Reading a Nanobody Interface on a Tyrosine Phosphatase Domain, One Edit at a Time

The surface that the binder covers is a patch of mixed chemistry: positive charge at one edge, a small greasy area with an exposed tyrosine in the middle, and a cluster of acids at the other edge. It belongs to a tyrosine specific protein phosphatases domain-containing protein from the tapeworm family Diphyllobothriidae. Enzymes of this class remove phosphate groups from tyrosine side chains.

Target: MSYAPPHFSWVTEHVAGFAFPALRENLDYLVNKAHITHLITLCREKPEHIEDFPSLHHHYHPVGGFTEDDLDLVKEIVDIMVDAESKNEKSGVHCQMGMVRTGTILAAYLANKNKVDGITATKQLGKLRRKSLVEGTDAEVVRLYAESLGYS

The binder is a nanobody, a single antibody domain that meets its target mainly through three loops, the CDRs. Its residues are numbered sequentially along the chain shown.

Starting nanobody: QVQLVESGGGLVQAGGSLRLSCAASERISSFKTMGWFRQAPGKEREFVAAIMLKRGFTDYADSVKGRFTISRDNNKNTISLQMNSLKPEDTAVYYCAASSRYGITSPEEYYDHWGQGTQVTVSS

Predicted starting complex, target first:
Amino acid sequence: MSYAPPHFSWVTEHVAGFAFPALRENLDYLVNKAHITHLITLCREKPEHIEDFPSLHHHYHPVGGFTEDDLDLVKEIVDIMVDAESKNEKSGVHCQMGMVRTGTILAAYLANKNKVDGITATKQLGKLRRKSLVEGTDAEVVRLYAESLGYS
Amino acid sequence: QVQLVESGGGLVQAGGSLRLSCAASERISSFKTMGWFRQAPGKEREFVAAIMLKRGFTDYADSVKGRFTISRDNNKNTISLQMNSLKPEDTAVYYCAASSRYGITSPEEYYDHWGQGTQVTVSS
């Protein structure tokens, strides 16, 4: 049986966000229904069934939250997604709840893809994902990331 | 030029402990992740443990989880591997490795710099 992780949604044709994929059925959904080949984990816990899905490239980047000191980390994570997309491969990003840490990376990704400032990107994300709570230092790192690309 | 130098290897009885250290000879400000790999005779080199230097997040191979602890020393440019409850199958050359990338990961290609290795031998 295949079942989407909690709060699963696509933000573009190639990138999705979701909460922790605790069940083997969640990983089965990601691989066999969503055709995701890159899984980015932002929380401390790792999904336990990854070894059952050899086509899934796991990128483990645990964080407690983002600050402006994490700009290079945000850039590295977004570059994984952009590089995969350039090869017509799909990425999924998750943390524990699929909200703040996931939202921060997805907003940064949208700033890059849509060539917009961080405030605009965060607003775009909010329309696509109702529970994207990108505020405070997380919103500031998205703004700084977009500025670093020339979008302000 | 940055060099990684391992120390602390040796011969130990099964059930014993060893502490490995890895020091960079100079600045390591460009390194984001450091870790340990090992290679037993006739086997491929395998991931043991890694740590994100800035945030302190760690990861371990299943075979060593609960027995080994990776840590960053307060000394700049040094990490350690505390190895407890050692088993004969832990016998290997242990390599320190460093990466300019933030991710904690097991694939060797993530790591840009490697030490020369230190021998750990666990007798039964």
């Amino acid at each position: 049986m295949s079942y989407a992780p909690p709060h699963f949604s696509w933000v573009t044709e190639h990138v999705a966000g979701f909460a922790f994929p605790a069940l083997r059925e969640n990983l089965d959904y990601l691989v066999n229904k969503a055709h995701i080949t890159h899984l980015i984990t932002l929380c401390r816990e790792k999904p336990e069934h990854i070894e059952d899905f050899p086509s899934l490239h796991h990128h483990y980047h645990p964080v407690g939250g983002f600050t402006e000191d994490d700009l290079d980390l945000v850039k590295e994570i977004v570059d994984i997604m952009v590089d995969a997309e350039s090869k017509n491969e799909k990425s999924g990003v998750h943390c524990q709840m699929g909200m703040v840490r996931t939202g921060t990376i997805l907003a940064a990704y949208l700033a890059n893809k849509n060539k917009v400032d961080g405030i605009t990107a965060t607003k775009q994300l909010g329309k696509l994902r109702r529970k994207s709570l990108v505020e405070g230092t997380d919103a500031e790192v998205v703004r700084l990331y977009a500025e670093s690309l020339g979008y302000s | 030029q940055v060099q990684l130098v391992e120390s602390g290897g040796g011969l130990v009885q099964a059930g014993g402990s060893l502490r490995l250290s890895c020091a960079a000879s100079e600045r390591i400000s460009s390194f984001k992740t450091m870790g340990w790999f090992r290679q037993a005779p006739g086997k491929e080199r395998e991931f043991v443990a890694a740590i994100m230097l800035k945030r302190g997040f760690t990861d371990y191979a299943d075979s060593v989880k609960g027995r080994f602890t990776i840590s960053r020393d307060n000394n700049k440019n040094t990490i350690s591997l505390q190895m407890n409850s050692l088993k004969p199958e832990d016998t290997a050359v242990y390599y320190c490795a460093a990466s300019s990338r933030y991710g904690i990961t097991s694939p060797e290609e993530y790591y840009d710099h490697w030490g020369q290795g230190t021998q750990v031998t666990v007798s039964s």

On the target, Arg44 and Lys46 supply the positive charge. Tyr60 lies in a strand, and His61, Pro62, Val63 and Gly64 follow in a loop. Thr67, Asp69 and Asp70 lie in another loop stretch, and Asp72, Leu73 and Glu76 are on a helix. The edits fall in the nanobody's CDR2 (positions 52 to 59 here) and CDR3 (positions 102 to 110). Structures and outcomes alike are computed, not measured, so every binding effect described here is a prediction. For the starting nanobody, the model settles on no reliable placement against the target.

The first design carries Phe57Leu/Tyr102Glu. Position 57 is in CDR2 and position 102 in CDR3. With no dependable placement for the starting nanobody, the contacts of the old Phe and Tyr cannot be stated. The edits trade one aromatic ring for a smaller greasy chain and the other for a negative charge.

This design scores below the template, which stays as it was. The new residues have no reliable placement either, so the contacts do not explain the result. Glu would bring negative charge to any site near the target's acids, but that is only a general caution here.

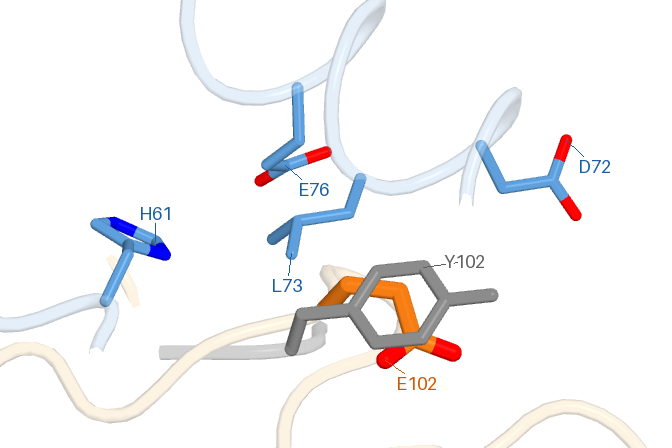
Tyr102Glu in CDR3, with the old side chain in gray, the new one in orange, and target residues His61, Asp72, Leu73 and Glu76 in blue. These views use one predicted model apiece and draw its polar contacts as dashes; the text follows the consensus of the predictions, so the two can differ.

The second design makes one edit in CDR3, Pro107Lys. The contacts of the old Pro are again unknown. Proline restricts the backbone of a loop, while lysine leaves it freer and adds a long, positively charged chain.

The modelled interface improves greatly, and this design becomes the template. The model now places the nanobody with confidence, yet Lys107 itself holds no steady contact with the target. The gain may therefore come from relieving the restraint of proline on the loop, though the contacts cannot confirm this.

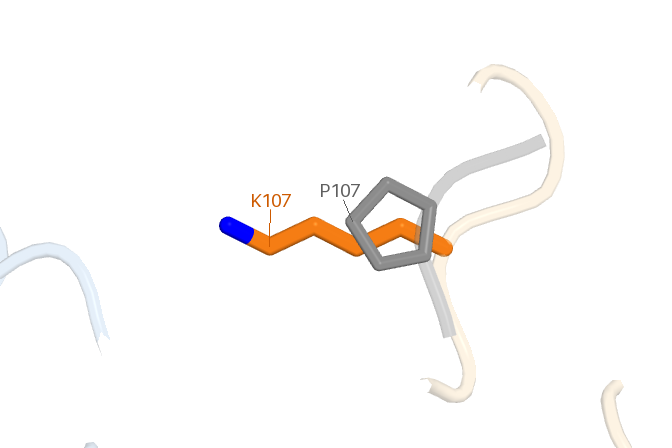
Pro107Lys in CDR3, where no target residue is close enough to be drawn.

With a placement to work from, the next design tests Phe57Tyr in CDR2. In the template, Phe57 packs against the target's Arg44, Pro62 and Val63. Tyr keeps the ring and adds a hydroxyl.

Predicted affinity is about unchanged, and the template is kept. Tyr57 still packs on Pro62 and Val63, and its side chain hydrogen-bonds to the backbone of Gly64, but the packing on Arg44 is gone. The new bond and the lost packing may roughly offset each other.

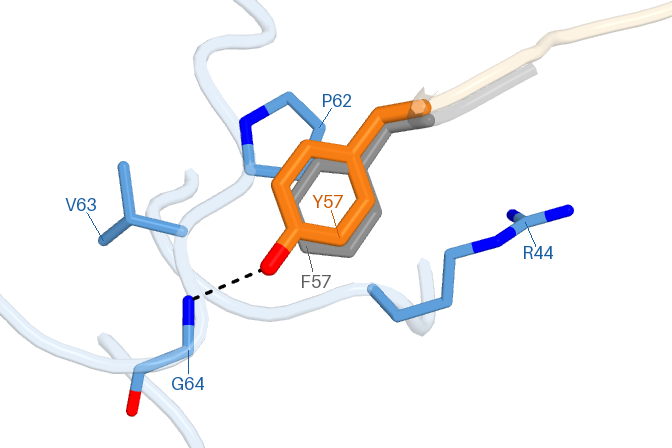
Phe57Tyr in CDR2, beside target residues Arg44, Pro62, Val63 and Gly64.

Phe57Tyr returns in the next design, joined by a CDR3 edit: Phe57Tyr/Tyr102Ser. Phe57 has the packing just described. Tyr102 lies against Asp72, Leu73 and Glu76 on the target helix, and its backbone hydrogen-bonds to Glu76. Ser is small and has no ring.

The pair is expected to hurt binding badly, and the template does not change. The model no longer finds a dependable placement, so no new contacts can be read. Since Phe57Tyr alone made little difference, suspicion falls on Tyr102Ser, probably because serine is too small to replace the packing of the ring.

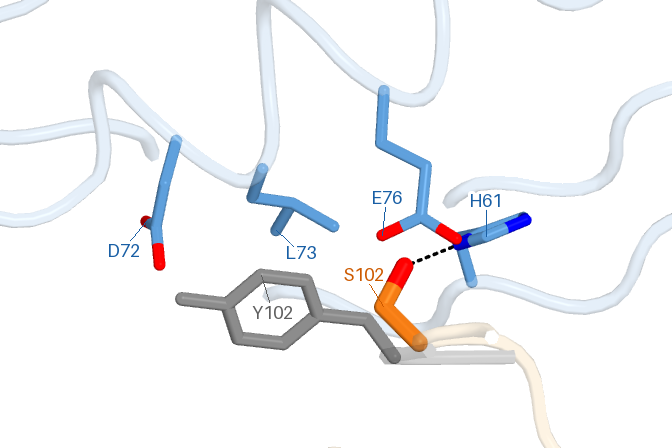
Tyr102Ser in CDR3, beside target residues His61, Asp72, Leu73 and Glu76.

The same CDR3 position is then given a gentler edit, Tyr102Phe. The ring stays and only the hydroxyl goes. The old Tyr packs on Asp72, Leu73 and Glu76 and makes its backbone bond to Glu76.

This design scores level with the template, which is retained. Phe102 keeps all of those contacts, including the backbone bond. The ring, more than the hydroxyl, appears to be what matters here.

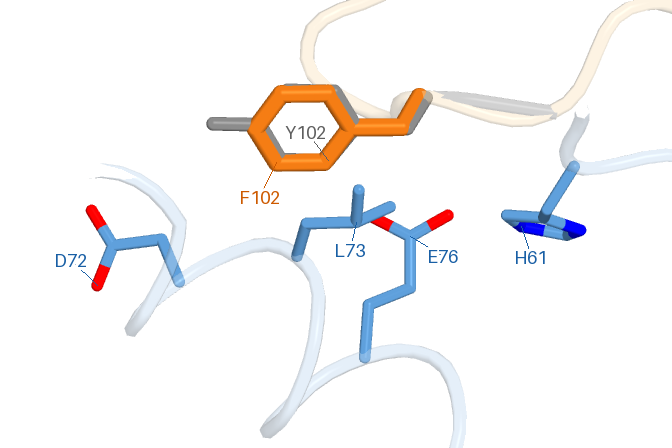
Tyr102Phe in CDR3, beside target residues His61, Asp72, Leu73 and Glu76.

Another pair follows, Phe57Tyr/Glu108Ala. Phe57 packs on Arg44, Pro62 and Val63, whereas Glu108, in CDR3, has no steady contact with the target. Ala removes its charge and most of its side chain.

The prediction barely moves, and the template stays in place. Tyr57 this time keeps all three packing partners and also bonds to the backbone of Gly64, while Ala108 touches nothing steadily. A neutral result is plausible for a position that was not engaging the target.

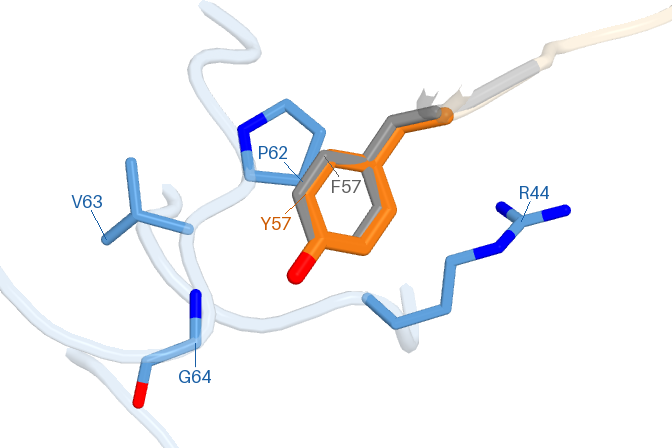
Phe57Tyr in CDR2, from the design that also carries Glu108Ala, beside target residues Arg44, Pro62, Val63 and Gly64.

In Phe57Ile/Tyr110Ile, both edits replace an aromatic ring with a branched greasy chain. Phe57 has its usual packing on Arg44, Pro62 and Val63. Tyr110, in CDR3, makes no steady contact in this template.

A large predicted loss follows, and the template is not replaced. Neither Ile has a reliable placement. Losing the flat ring at position 57 is a reasonable suspect, but the two edits were made together and the blame cannot be divided.

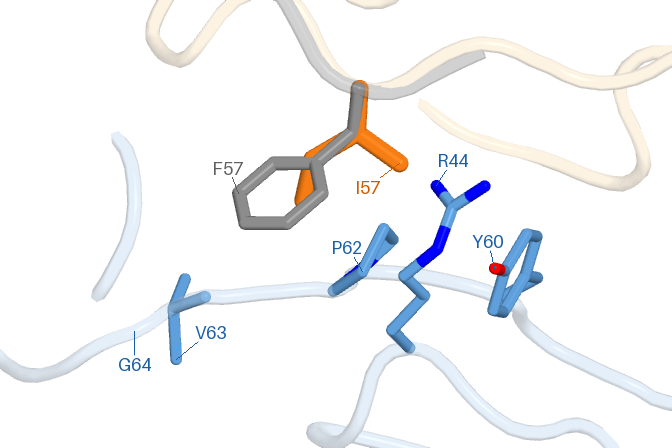
Phe57Ile in CDR2, laid onto the earlier design's pose, beside target residues Arg44, Tyr60, Pro62, Val63 and Gly64.

Attention moves to the middle of the patch with Ile104Tyr in CDR3. Ile104 pairs backbone to backbone with the target's Tyr60 and packs its side chain on Tyr60 and Pro62. Tyr is much bulkier and carries a polar hydroxyl.

The modelled interface deteriorates sharply, so the template carries on unchanged. No dependable placement remains for Tyr104. The likely problem is size: a space that suits Ile may not admit a large ring.

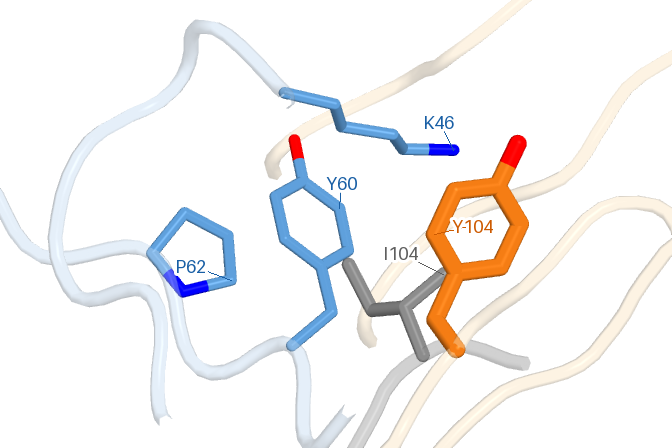
Ile104Tyr in CDR3, beside target residues Lys46, Tyr60 and Pro62.

Two CDR2 edits come next, Met52Arg/Arg55Met. Met52 packs on the target's Pro62, and Arg55 forms a salt bridge with Asp70. The edits put a positive charge at 52 and remove one at 55.

Together they are expected to hurt a great deal, and the template survives. The placement is lost, so no new contacts can be described. Met55 cannot form the salt bridge to Asp70, which may contribute, but the share due to Met52Arg is unknown.

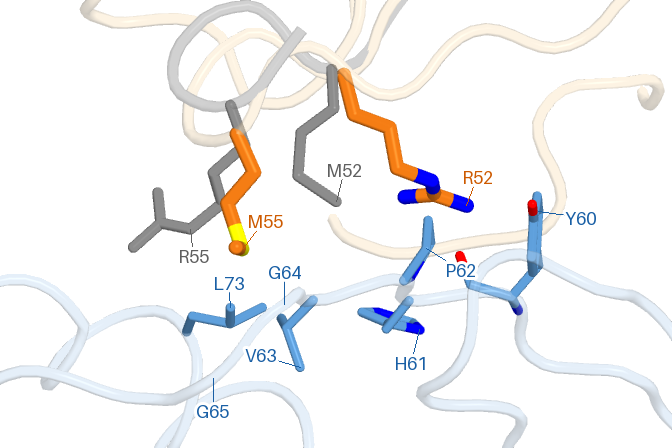
Met52Arg/Arg55Met in CDR2, laid onto the earlier design's pose, beside target residues Tyr60, His61, Pro62, Val63, Gly64, Gly65 and Leu73.

Lys54Arg/Arg55Gly also changes the charges in CDR2. The side chain of Lys54 hydrogen-bonds to the backbone of Asp69, and Arg55 holds its salt bridge with Asp70. The edits keep a positive charge at 54 and strip the side chain from 55.

Predicted affinity increases, and this design is the new template. Arg54 packs on Asp69 and takes over the salt bridge with Asp70, while Gly55 touches nothing steadily. The backbone bonds from Gly103 to His61 and Glu76 disappear, so the gain comes despite some loss elsewhere. One well-placed arginine may serve the acidic edge adequately, though the edits were not separated.

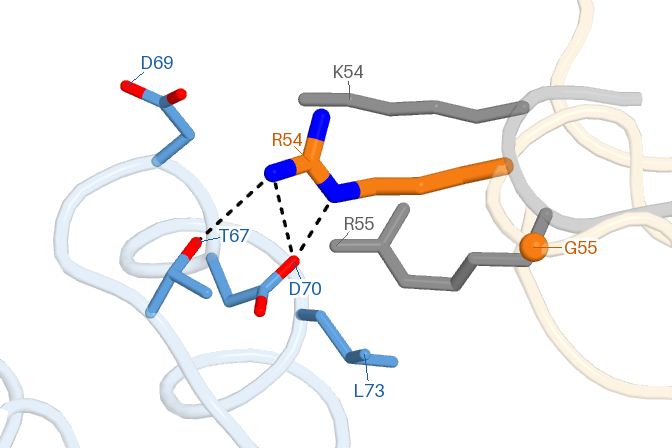
Lys54Arg/Arg55Gly in CDR2, beside target residues Thr67, Asp69, Asp70 and Leu73.

Against this new template, Tyr102Asn revisits CDR3. Tyr102 now hydrogen-bonds to Asp72 through its side chain, besides packing on Asp72, Leu73 and Glu76 and bonding to Glu76 through its backbone. Asn is polar but small.

The outcome is a heavy predicted loss, and the template holds. No reliable placement is left. Asn can form hydrogen bonds but has no ring to pack, which fits the earlier results at this position.

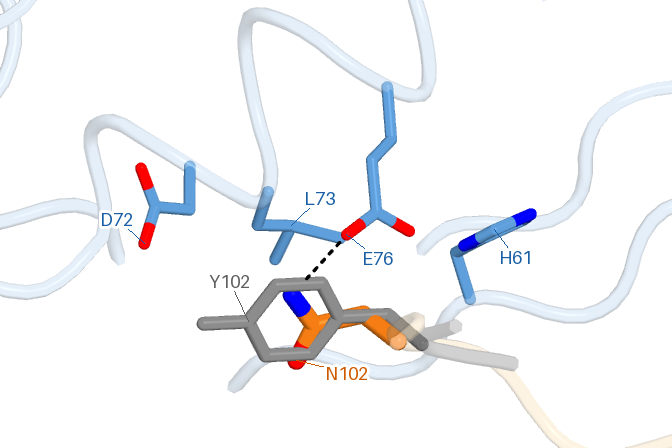
Tyr102Asn in CDR3, beside target residues His61, Asp72, Leu73 and Glu76.

The next pair is Asp59Gln/Ile104Val. Asp59, in CDR2, forms a salt bridge with the target's Lys46 and packs on Tyr60. Ile104 pairs with the backbone of Tyr60 and packs on its side chain. Gln is neutral, and Val is slightly smaller than Ile.

This design scores far below the template, which remains. Neither new residue can be placed with confidence. Gln cannot replace the charge that Asp59 offers Lys46, a likely part of the loss, but the cost of the small trim at 104 cannot be told apart from it.

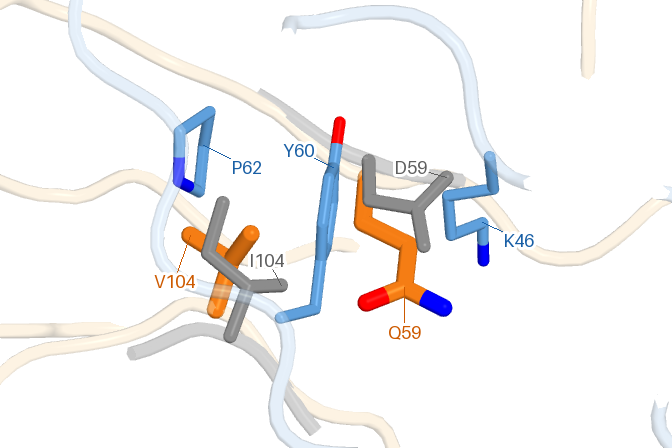
Asp59Gln/Ile104Val, laid onto the earlier design's pose, beside target residues Lys46, Tyr60 and Pro62.

Tyr102Arg puts a long, positive chain near acids. The old Tyr has the same contacts as before: a side-chain bond to Asp72, packing on Asp72, Leu73 and Glu76, and a backbone bond to Glu76. On charge alone, Arg might look attractive.

It is nevertheless predicted to weaken binding severely, and the template is unchanged. The placement is lost again. Attraction to nearby acids seems not to make up for the missing aromatic ring.

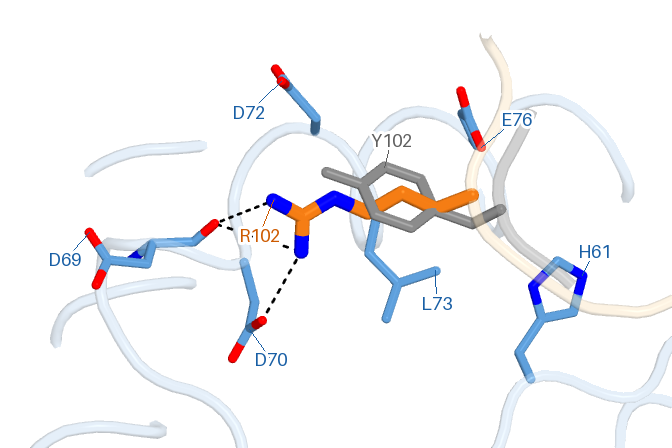
Tyr102Arg in CDR3, beside target residues His61, Asp69, Asp70, Asp72, Leu73 and Glu76.

Met52Gln/Tyr110Asp changes one residue in each loop. Met52 packs on Pro62, and Tyr110 makes only slight contact with His61 and Glu76. Gln swaps a greasy chain for a polar one of similar length, and Asp swaps a ring for a small negative charge.

The pair is expected to help, and it becomes the template. The side chain of Gln52 hydrogen-bonds to the backbone of Pro62, Asp110 has no steady contact, and Gly103 regains its backbone bond to Glu76. The bond from Gln52 is a plausible source of the gain, but neither edit was tested alone.

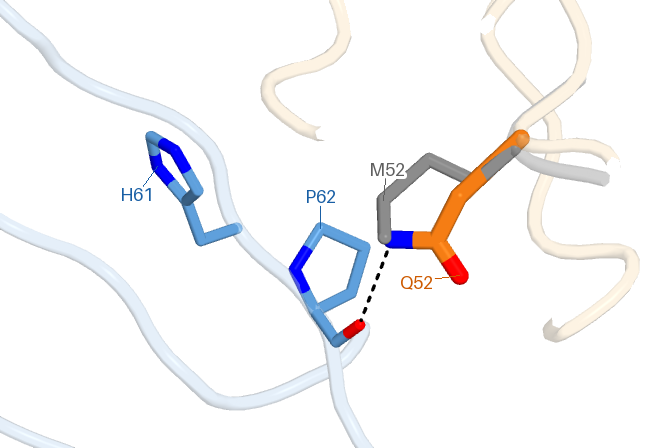
Met52Gln in CDR2, from the design that also carries Tyr110Asp, beside target residues His61 and Pro62.

Phe57Asn brings a small polar side chain to the CDR2 position where Phe57 packs on Arg44, Pro62 and Val63.

The predicted loss is large, and the template is kept. Asn57 has no dependable placement. With this edit made alone, the likely reason is plain: Asn has neither the ring nor the greasy surface to replace that packing.

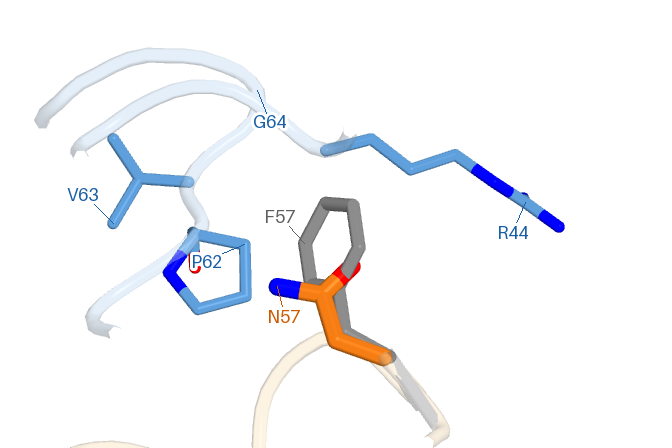
Phe57Asn in CDR2, laid onto the earlier design's pose, beside target residues Arg44, Pro62, Val63 and Gly64.

That was the last design, and the best overall is the one that introduced Met52Gln/Tyr110Asp. It also carries Pro107Lys and Lys54Arg/Arg55Gly, and it scores far above the starting nanobody, with a confidently modelled interface.

Final nanobody: QVQLVESGGGLVQAGGSLRLSCAASERISSFKTMGWFRQAPGKEREFVAAIQLRGGFTDYADSVKGRFTISRDNNKNTISLQMNSLKPEDTAVYYCAASSRYGITSKEEDYDHWGQGTQVTVSS

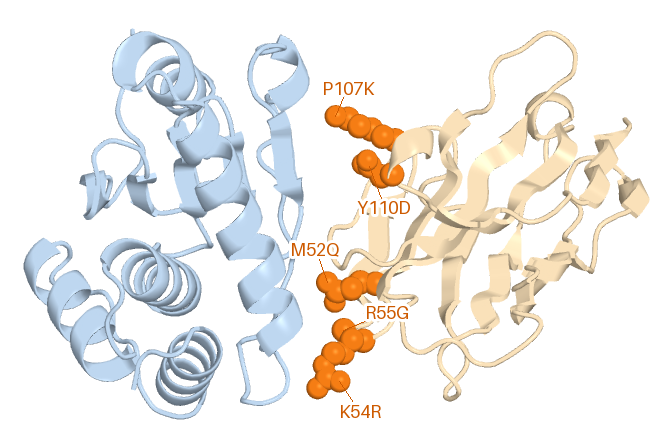
The whole final complex, with the target in pale blue, the nanobody in pale orange, and the side chains that differ from the start as orange spheres.

What this target wants from a binder, as far as the predictions show, is a set of matched contacts across the patch. Position 57 favors an aromatic side chain against Arg44, Pro62 and Val63: Phe and Tyr serve about equally, while Asn fails alone and Ile fails in a pair. Position 102 also favors a ring, against Asp72, Leu73 and Glu76. Phe matches Tyr there, and neither polar Asn nor charged Arg can stand in; Ser fails too, in a pair whose other edit is neutral alone.

Between them, position 104 favors Ile over bulky Tyr beside Tyr60 and Pro62; whether Val would do is unresolved. Position 59 probably benefits from a negative charge facing Lys46, though its only test was in a pair. At the acidic edge, the predictions favor Arg at 54, bridging to Asp69 and Asp70 in the final model, and with it in place Gly is acceptable at 55. Gln at 52 appears useful for its bond to the backbone of Pro62. Gly103, never edited, contributes backbone bonds to His61 and Glu76.

Not every helpful edit touches the target: Lys is strongly favored over Pro at 107 without a steady contact. The main things to avoid are losing the ring at 57 or 102, crowding 104, and leaving the acidic edge without a positive partner.